User: The target is a type II toxin-antitoxin system VapC family toxin from Candidatus Thioglobus.

Target sequence: MVIALFDTNILIDYLNGRAEAKDTIERYDQIAISIISYMEVMVGVDQNNKKSVEDFLNSFQIFNFDEKMADEIVSARTSLSIKLPDAIILATARKYKATLITRNYKDFPENIKGVVIPYQLEN

Starting minibinder: MSERAKEVLRTYLELLRMIAEEQPDPERRRRGLELIDEIRRALDDGSINDPSFDFESDEFRRYLEAGMDEDDVEALLTVLRFYRPAARQ

Advisor: Every verdict on binding comes from a predicted interface score, and the structures are likewise computed rather than measured.

User: What does F82A do in the first round?

Advisor: It is predicted to bind worse than the starting design. Phe82, on the binder's fourth helix, rests against the target's Tyr38, Met39, Met42 and Val43. Alanine reaches only Met39, which probably leaves most of this hydrophobic patch uncovered.

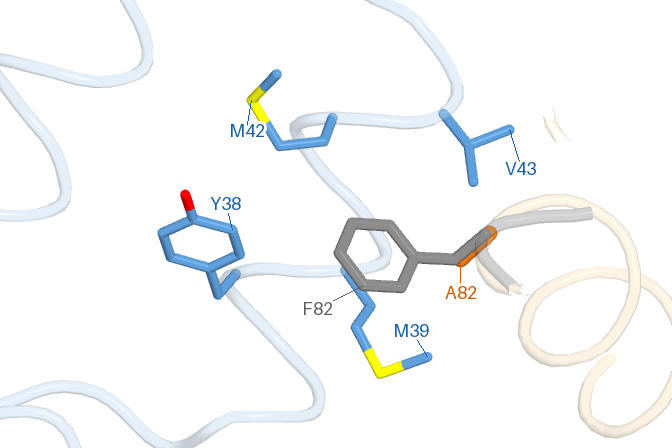
F82A beside the target's Tyr38, Met39, Met42 and Val43, with the old side chain gray, the new one orange and target residues blue. These views use one predicted model apiece and draw its polar contacts as dashes; the text counts only contacts that most of the models share.

User: How about M18Y + R81V + F82Y?

Advisor: That design is far inferior to the start by the score. On the binder's first helix, Tyr18 keeps methionine's contact with target Ala70 and hydrogen-bonds to target Asp71, but gives up target Val74. Val81 only grazes the target's Val43, and Tyr82 loses it altogether. Thinner hydrophobic packing may be the cause, though no single swap can be blamed.

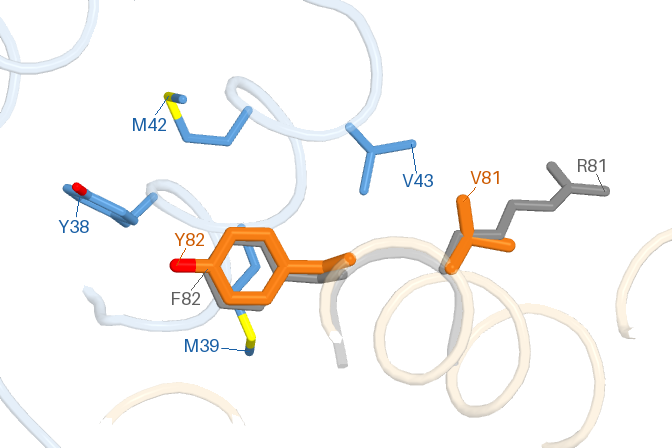
F82Y + R81V with the target's Tyr38, Met39, Met42 and Val43.

User: And A75D?

Advisor: Predicted binding is better, so this becomes the current lead. Ala75, on the fourth helix, lies against the target's Pro85. Aspartate keeps that contact and adds a salt bridge to the target's Lys83. Placing a negative charge beside that lysine without sacrificing packing plausibly explains the gain.

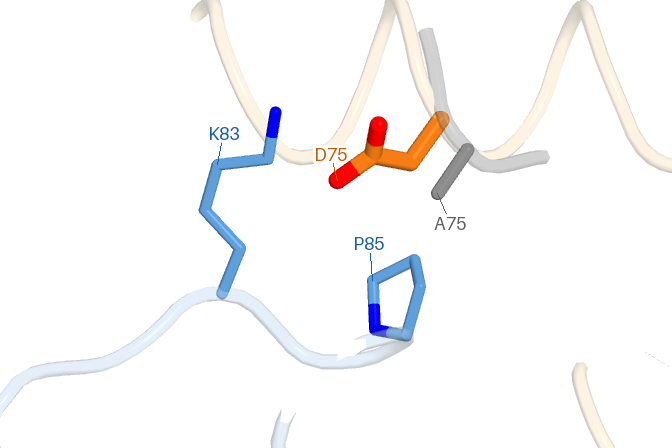
A75D with the target's Lys83 and Pro85.

User: With Asp75 in place, what comes of Y12H?

Advisor: It is inferior to the current lead by the score. Tyr12, on the first helix, spans the target's Ile36, Leu84 and Ile88, whereas histidine touches only Leu84. The smaller, more polar ring seems a poorer match for these aliphatic side chains, even with a new salt bridge between binder Asp69 and target Arg77.

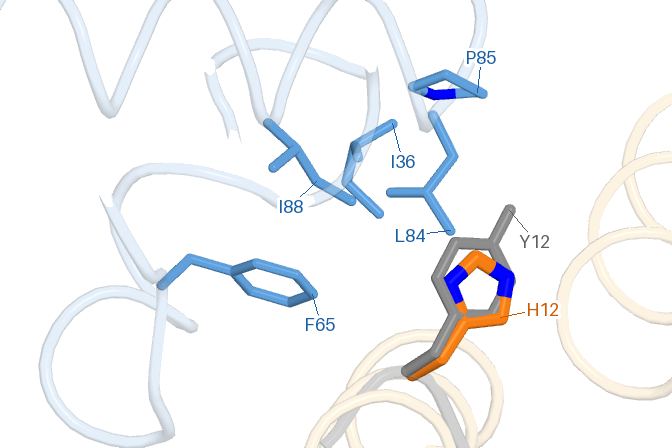
Y12H among the target's Ile36, Phe65, Leu84, Pro85 and Ile88.

User: What happens with L15W?

Advisor: The prediction is for much worse binding. The binder's Leu15 nestles among the target's Phe65, Ala70, Ile73, Leu84 and Ile88. With tryptophan, the binder cannot be placed reliably, so its new contacts are unknown. The likely problem is an indole too bulky for a pocket that leucine already fills.

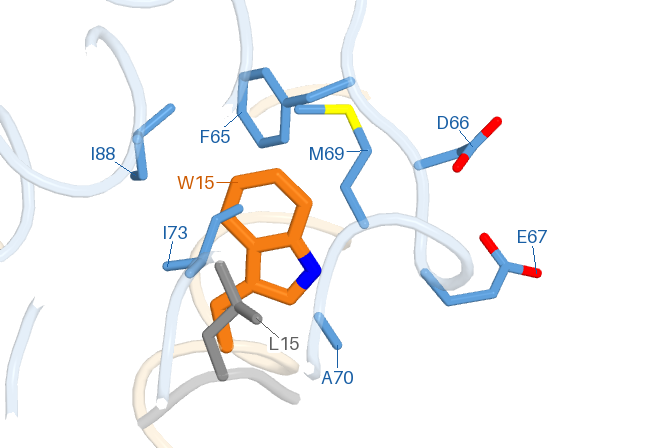
L15W with the target's Phe65, Asp66, Glu67, Met69, Ala70, Ile73 and Ile88.

User: How does V8E + M18L + D71Q fare?

Advisor: By the score, it is inferior to the current lead. Val8, on the first helix, meets the target's Ile35, Met39 and Phe65, while glutamate merely brushes Ile35, Asn64 and Phe65. Leu18 holds target Val74 but loses target Ala70, and Gln71 stays against target Lys83. A charge on a greasy surface is a reasonable suspect, but these swaps are not separated.

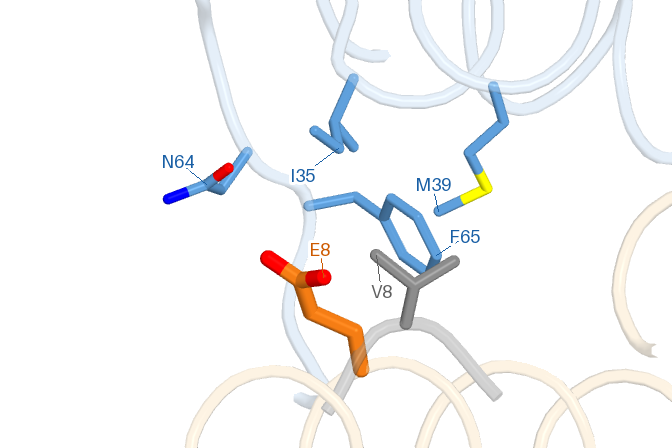
V8E near the target's Ile35, Met39, Asn64 and Phe65.

User: What about Y12I?

Advisor: This one is predicted to bind much worse. Isoleucine trades tyrosine's contacts with the target's Ile36, Leu84 and Ile88 for Phe65, and binder Ile19 slips off target Leu84. Being hydrophobic is apparently not enough here: a short, branched side chain lacks the ring's reach.

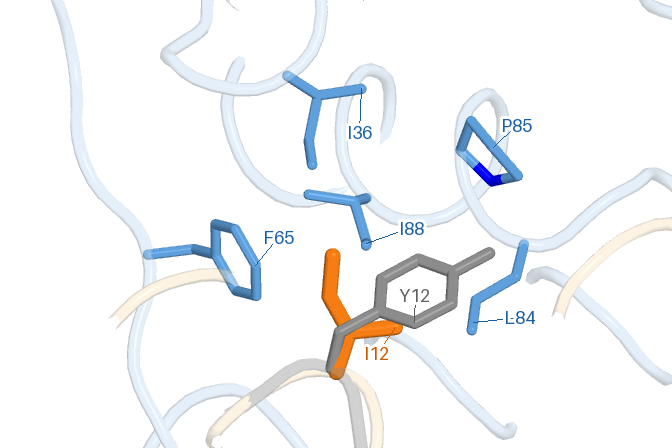
Y12I with the target's Ile36, Phe65, Leu84, Pro85 and Ile88.

User: What is the result of R4P + R10I + L16K?

Advisor: The combination is far inferior by the score. All three sit on the first helix. Pro4 loses arginine's contact with target Ile35, and proline can disturb a helix. Position 10 has no lasting target contact before or after, while Lys16 brings a charge to the target's Leu84. Binder Asp72 also loses its salt bridge to target Arg77. This round cannot apportion the damage.

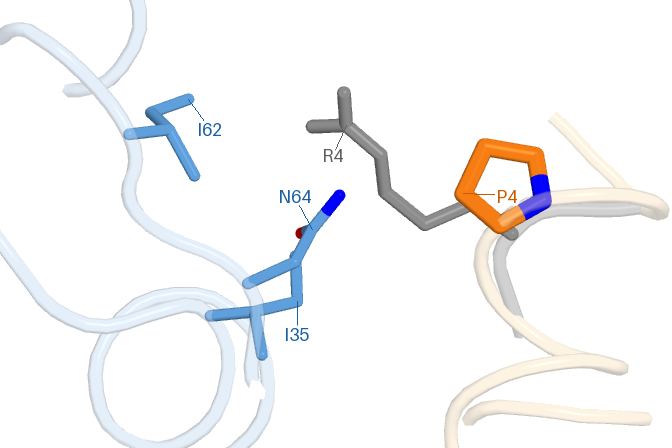
R4P near the target's Ile35, Ile62 and Asn64.

User: And Y12F + L15A + E22R?

Advisor: Modelled binding is much worse. Phe12 retains the target's Ile36, Leu84 and Ile88 and adds Phe65, and Arg22 settles against target Val74, which glutamate only skims. Ala15, however, abandons leucine's pocket apart from a faint touch on target Leu84. That cavity is the most plausible cause, although the swap is not isolated.

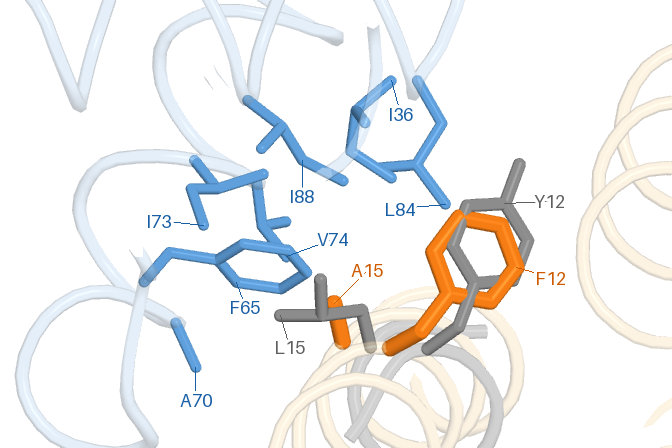
Y12F + L15A with the target's Ile36, Phe65, Ala70, Ile73, Val74, Leu84 and Ile88.

User: Where does Y12R + V79T + F82I land?

Advisor: It is far inferior to the current lead by the score. No dependable arrangement of the complex emerges, so only the old contacts can guide us. The swaps remove both aromatic rings from their hydrophobic patches, introduce a charge at position 12, and make Val79 more polar where it meets target Met39. Any of these could contribute.

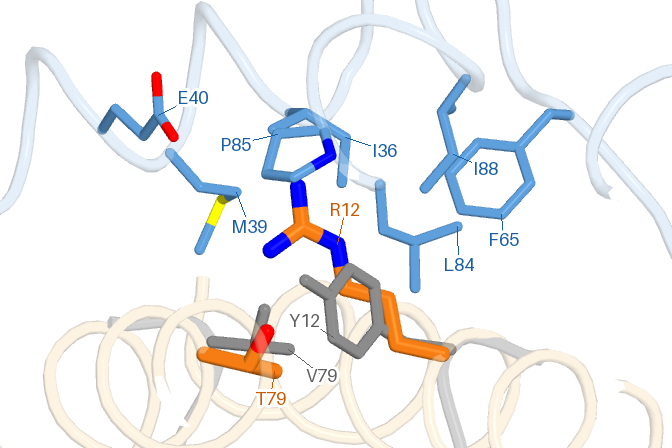
Y12R + V79T with the target's Ile36, Met39, Glu40, Phe65, Leu84, Pro85 and Ile88.

User: What does D71W change?

Advisor: Predicted binding is about the same, and the current lead stays. Position 71, on the binder's fourth helix, leans on the target's Lys83 as either aspartate or tryptophan, though binder Arg81 loses target Val43. Accepting such different residues suggests that position 71 makes few chemical demands.

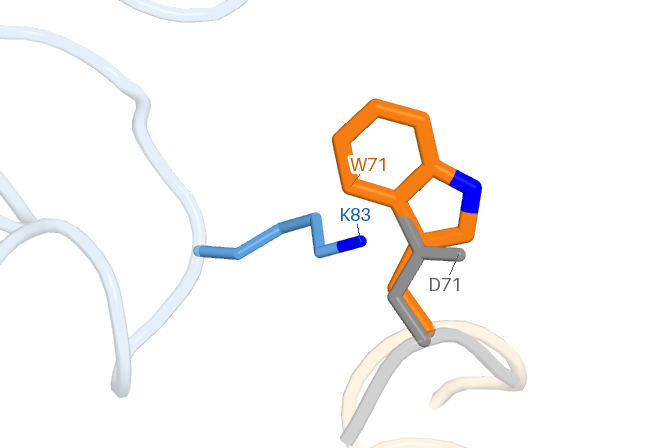
D71W beside the target's Lys83.

User: How about V8I + D72E + A87K?

Advisor: It is roughly level by the score, so none of these is kept. Ile8 meets the target's Ile35, Met39 and Phe65 just as valine does, and Glu72 preserves the salt bridge to target Arg77. Lys87, in a binder loop, loses only a glancing contact with target Gln47. The two conservative swaps seem to do the same jobs as before.

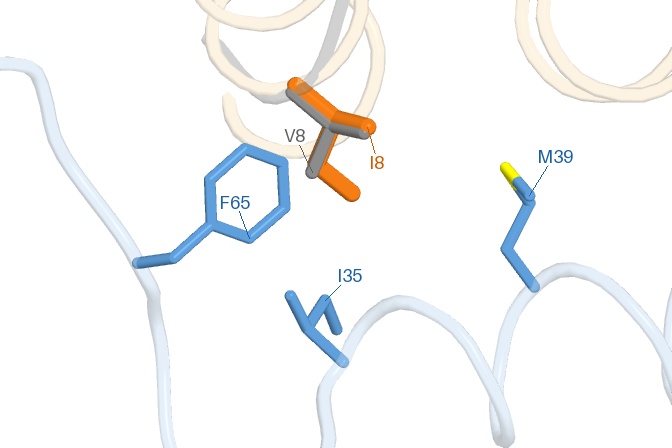
V8I with the target's Ile35, Met39 and Phe65.

User: What follows from R4Y + Y12F + F82W?

Advisor: The design is predicted to bind far worse. Tyr4 adds target Tyr38 to its contact with Ile35, but Phe12 loses target Ile36. Trp82 keeps the target's Met39 and Val43 while exchanging Tyr38 and Met42 for Ile36 and Glu40. Nearby, binder Val79 and Arg81 lose their packing. The larger ring may unsettle the fourth helix, but its share is uncertain.

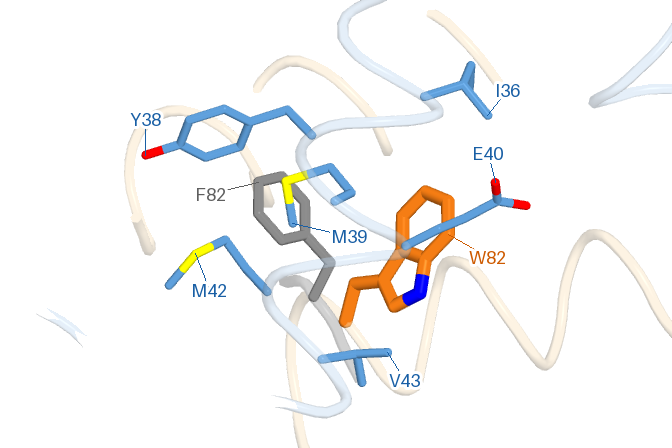
F82W with the target's Ile36, Tyr38, Met39, Glu40, Met42 and Val43.

User: And F82Q alone?

Advisor: By the score, it is far inferior. Glutamine keeps none of phenylalanine's contacts, and the binder shifts: its Val8 leaves the target's Ile35 and Phe65, and its Arg4 moves to the target's Met42 and Val43. This suggests that Phe82 helps hold the whole binder in position, which a polar amide cannot do.

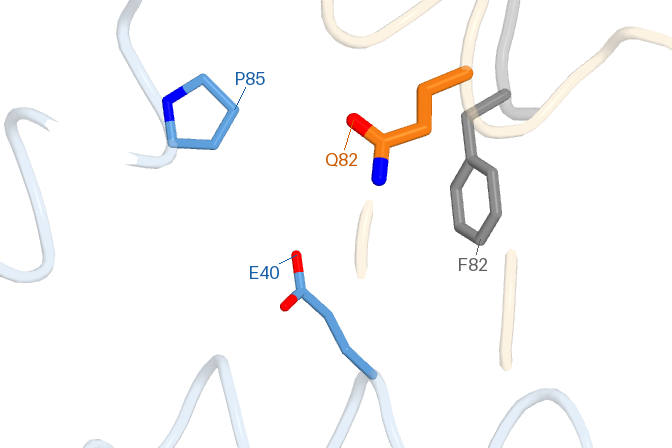
F82Q with the target's Glu40 and Pro85, the old binder overlaid on the new pose.

User: What does L16K do by itself?

Advisor: Much worse binding is predicted. Lysine still touches the target's Leu84, so that contact does not explain the drop, although binder Asp71 loses target Lys83 and binder Arg81 loses target Val43. A positive charge may be unwelcome beside a leucine and near the target's basic residues. This swap could also account for the result of R4P + R10I + L16K.

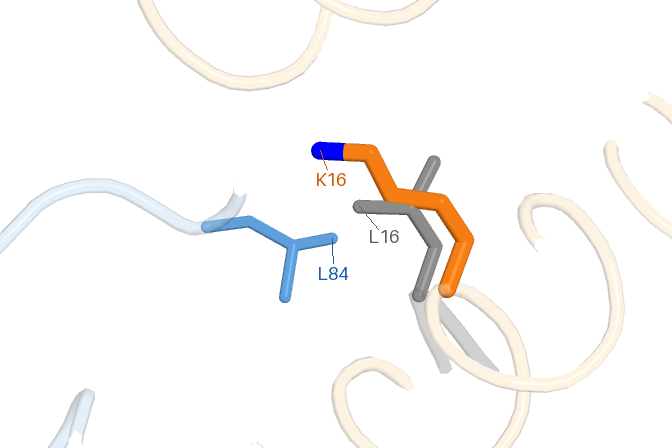
L16K beside the target's Leu84.

User: How does V8A + T11I + A86M turn out?

Advisor: It is superior by the score and becomes the current lead. Ala8 keeps the target's Ile35 and Phe65 but loses Met39. Ile11 meets the target's Phe65 and Asp66, as threonine does, with a more hydrophobic surface. Met86, in a binder loop, stays clear of the target. Binder Arg4 moves from target Ile35 to Ile62, hydrogen-bonding to its backbone. The first helix may sit more favorably, but no individual swap can take the credit.

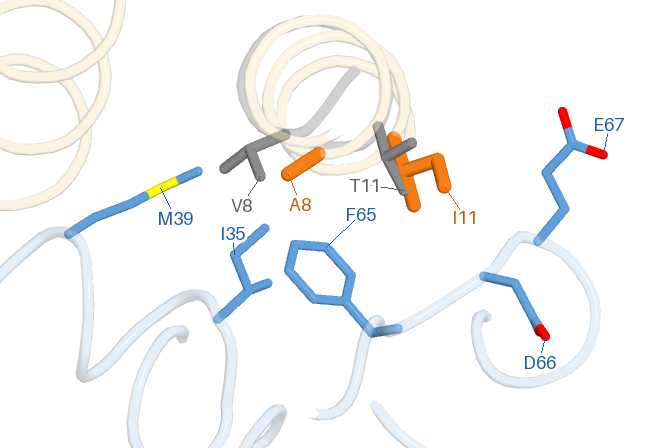
V8A + T11I with the target's Ile35, Met39, Phe65, Asp66 and Glu67.

User: What about D45S?

Advisor: Predicted binding is essentially unchanged, and the swap is not kept. Position 45, on the binder's second helix, has no persistent target contact with either residue. The salt bridge from binder Asp75 to target Lys83 drops out of this model, so that pairing may not be firmly held.

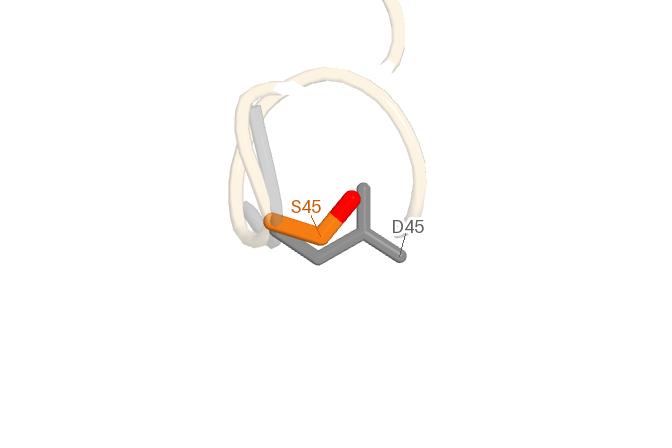
D45S, with no target residue close enough to be drawn.

User: Which design is best overall, and what does this target want?

Advisor: The best carries V8A + T11I + A75D + A86M. It is predicted to bind better than the start, with a confidently modelled interface.

Final sequence: MSERAKEALRIYLELLRMIAEEQPDPERRRRGLELIDEIRRALDDGSINDPSFDFESDEFRRYLEAGMDEDDVEDLLTVLRFYRPMARQ

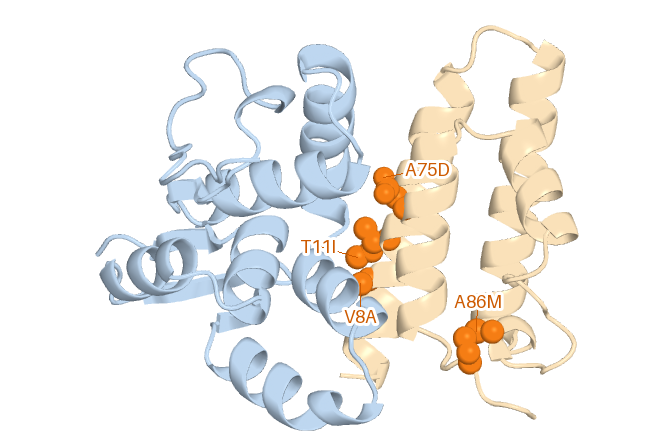
The final complex, with the target pale blue, the binder pale orange and side chains that differ from the start as orange spheres.

The predictions favor hydrophobic side chains of well-matched size on the binder's first and fourth helices. Leu15 suits the pocket around the target's Phe65, Ile73 and Ile88. Tyr12 supplies a broad ring across the target's Ile36, Leu84 and Ile88, and Phe82 covers the target's Tyr38, Met39, Met42 and Val43. Binder Leu16, Met18 and Ile19 extend the nonpolar surface over the target's Leu84, Ala70 and Val74. Position 8 accommodates alanine, valine or isoleucine in the combinations tried, with alanine accompanying Ile11 in the best design.

Around that core, the models favor acidic residues facing the target's basic ones: Asp75 toward Lys83, and aspartate or glutamate at 72 toward Arg77. Binder positions 45 and 71 appear tolerant.

The predictions argue against tryptophan at 15, lysine at 16, histidine or isoleucine at 12, and alanine or glutamine at 82. On weaker evidence from combined swaps, they also discourage emptying the pocket at 15, enlarging the ring at 82, and placing a charge at 8 or 12.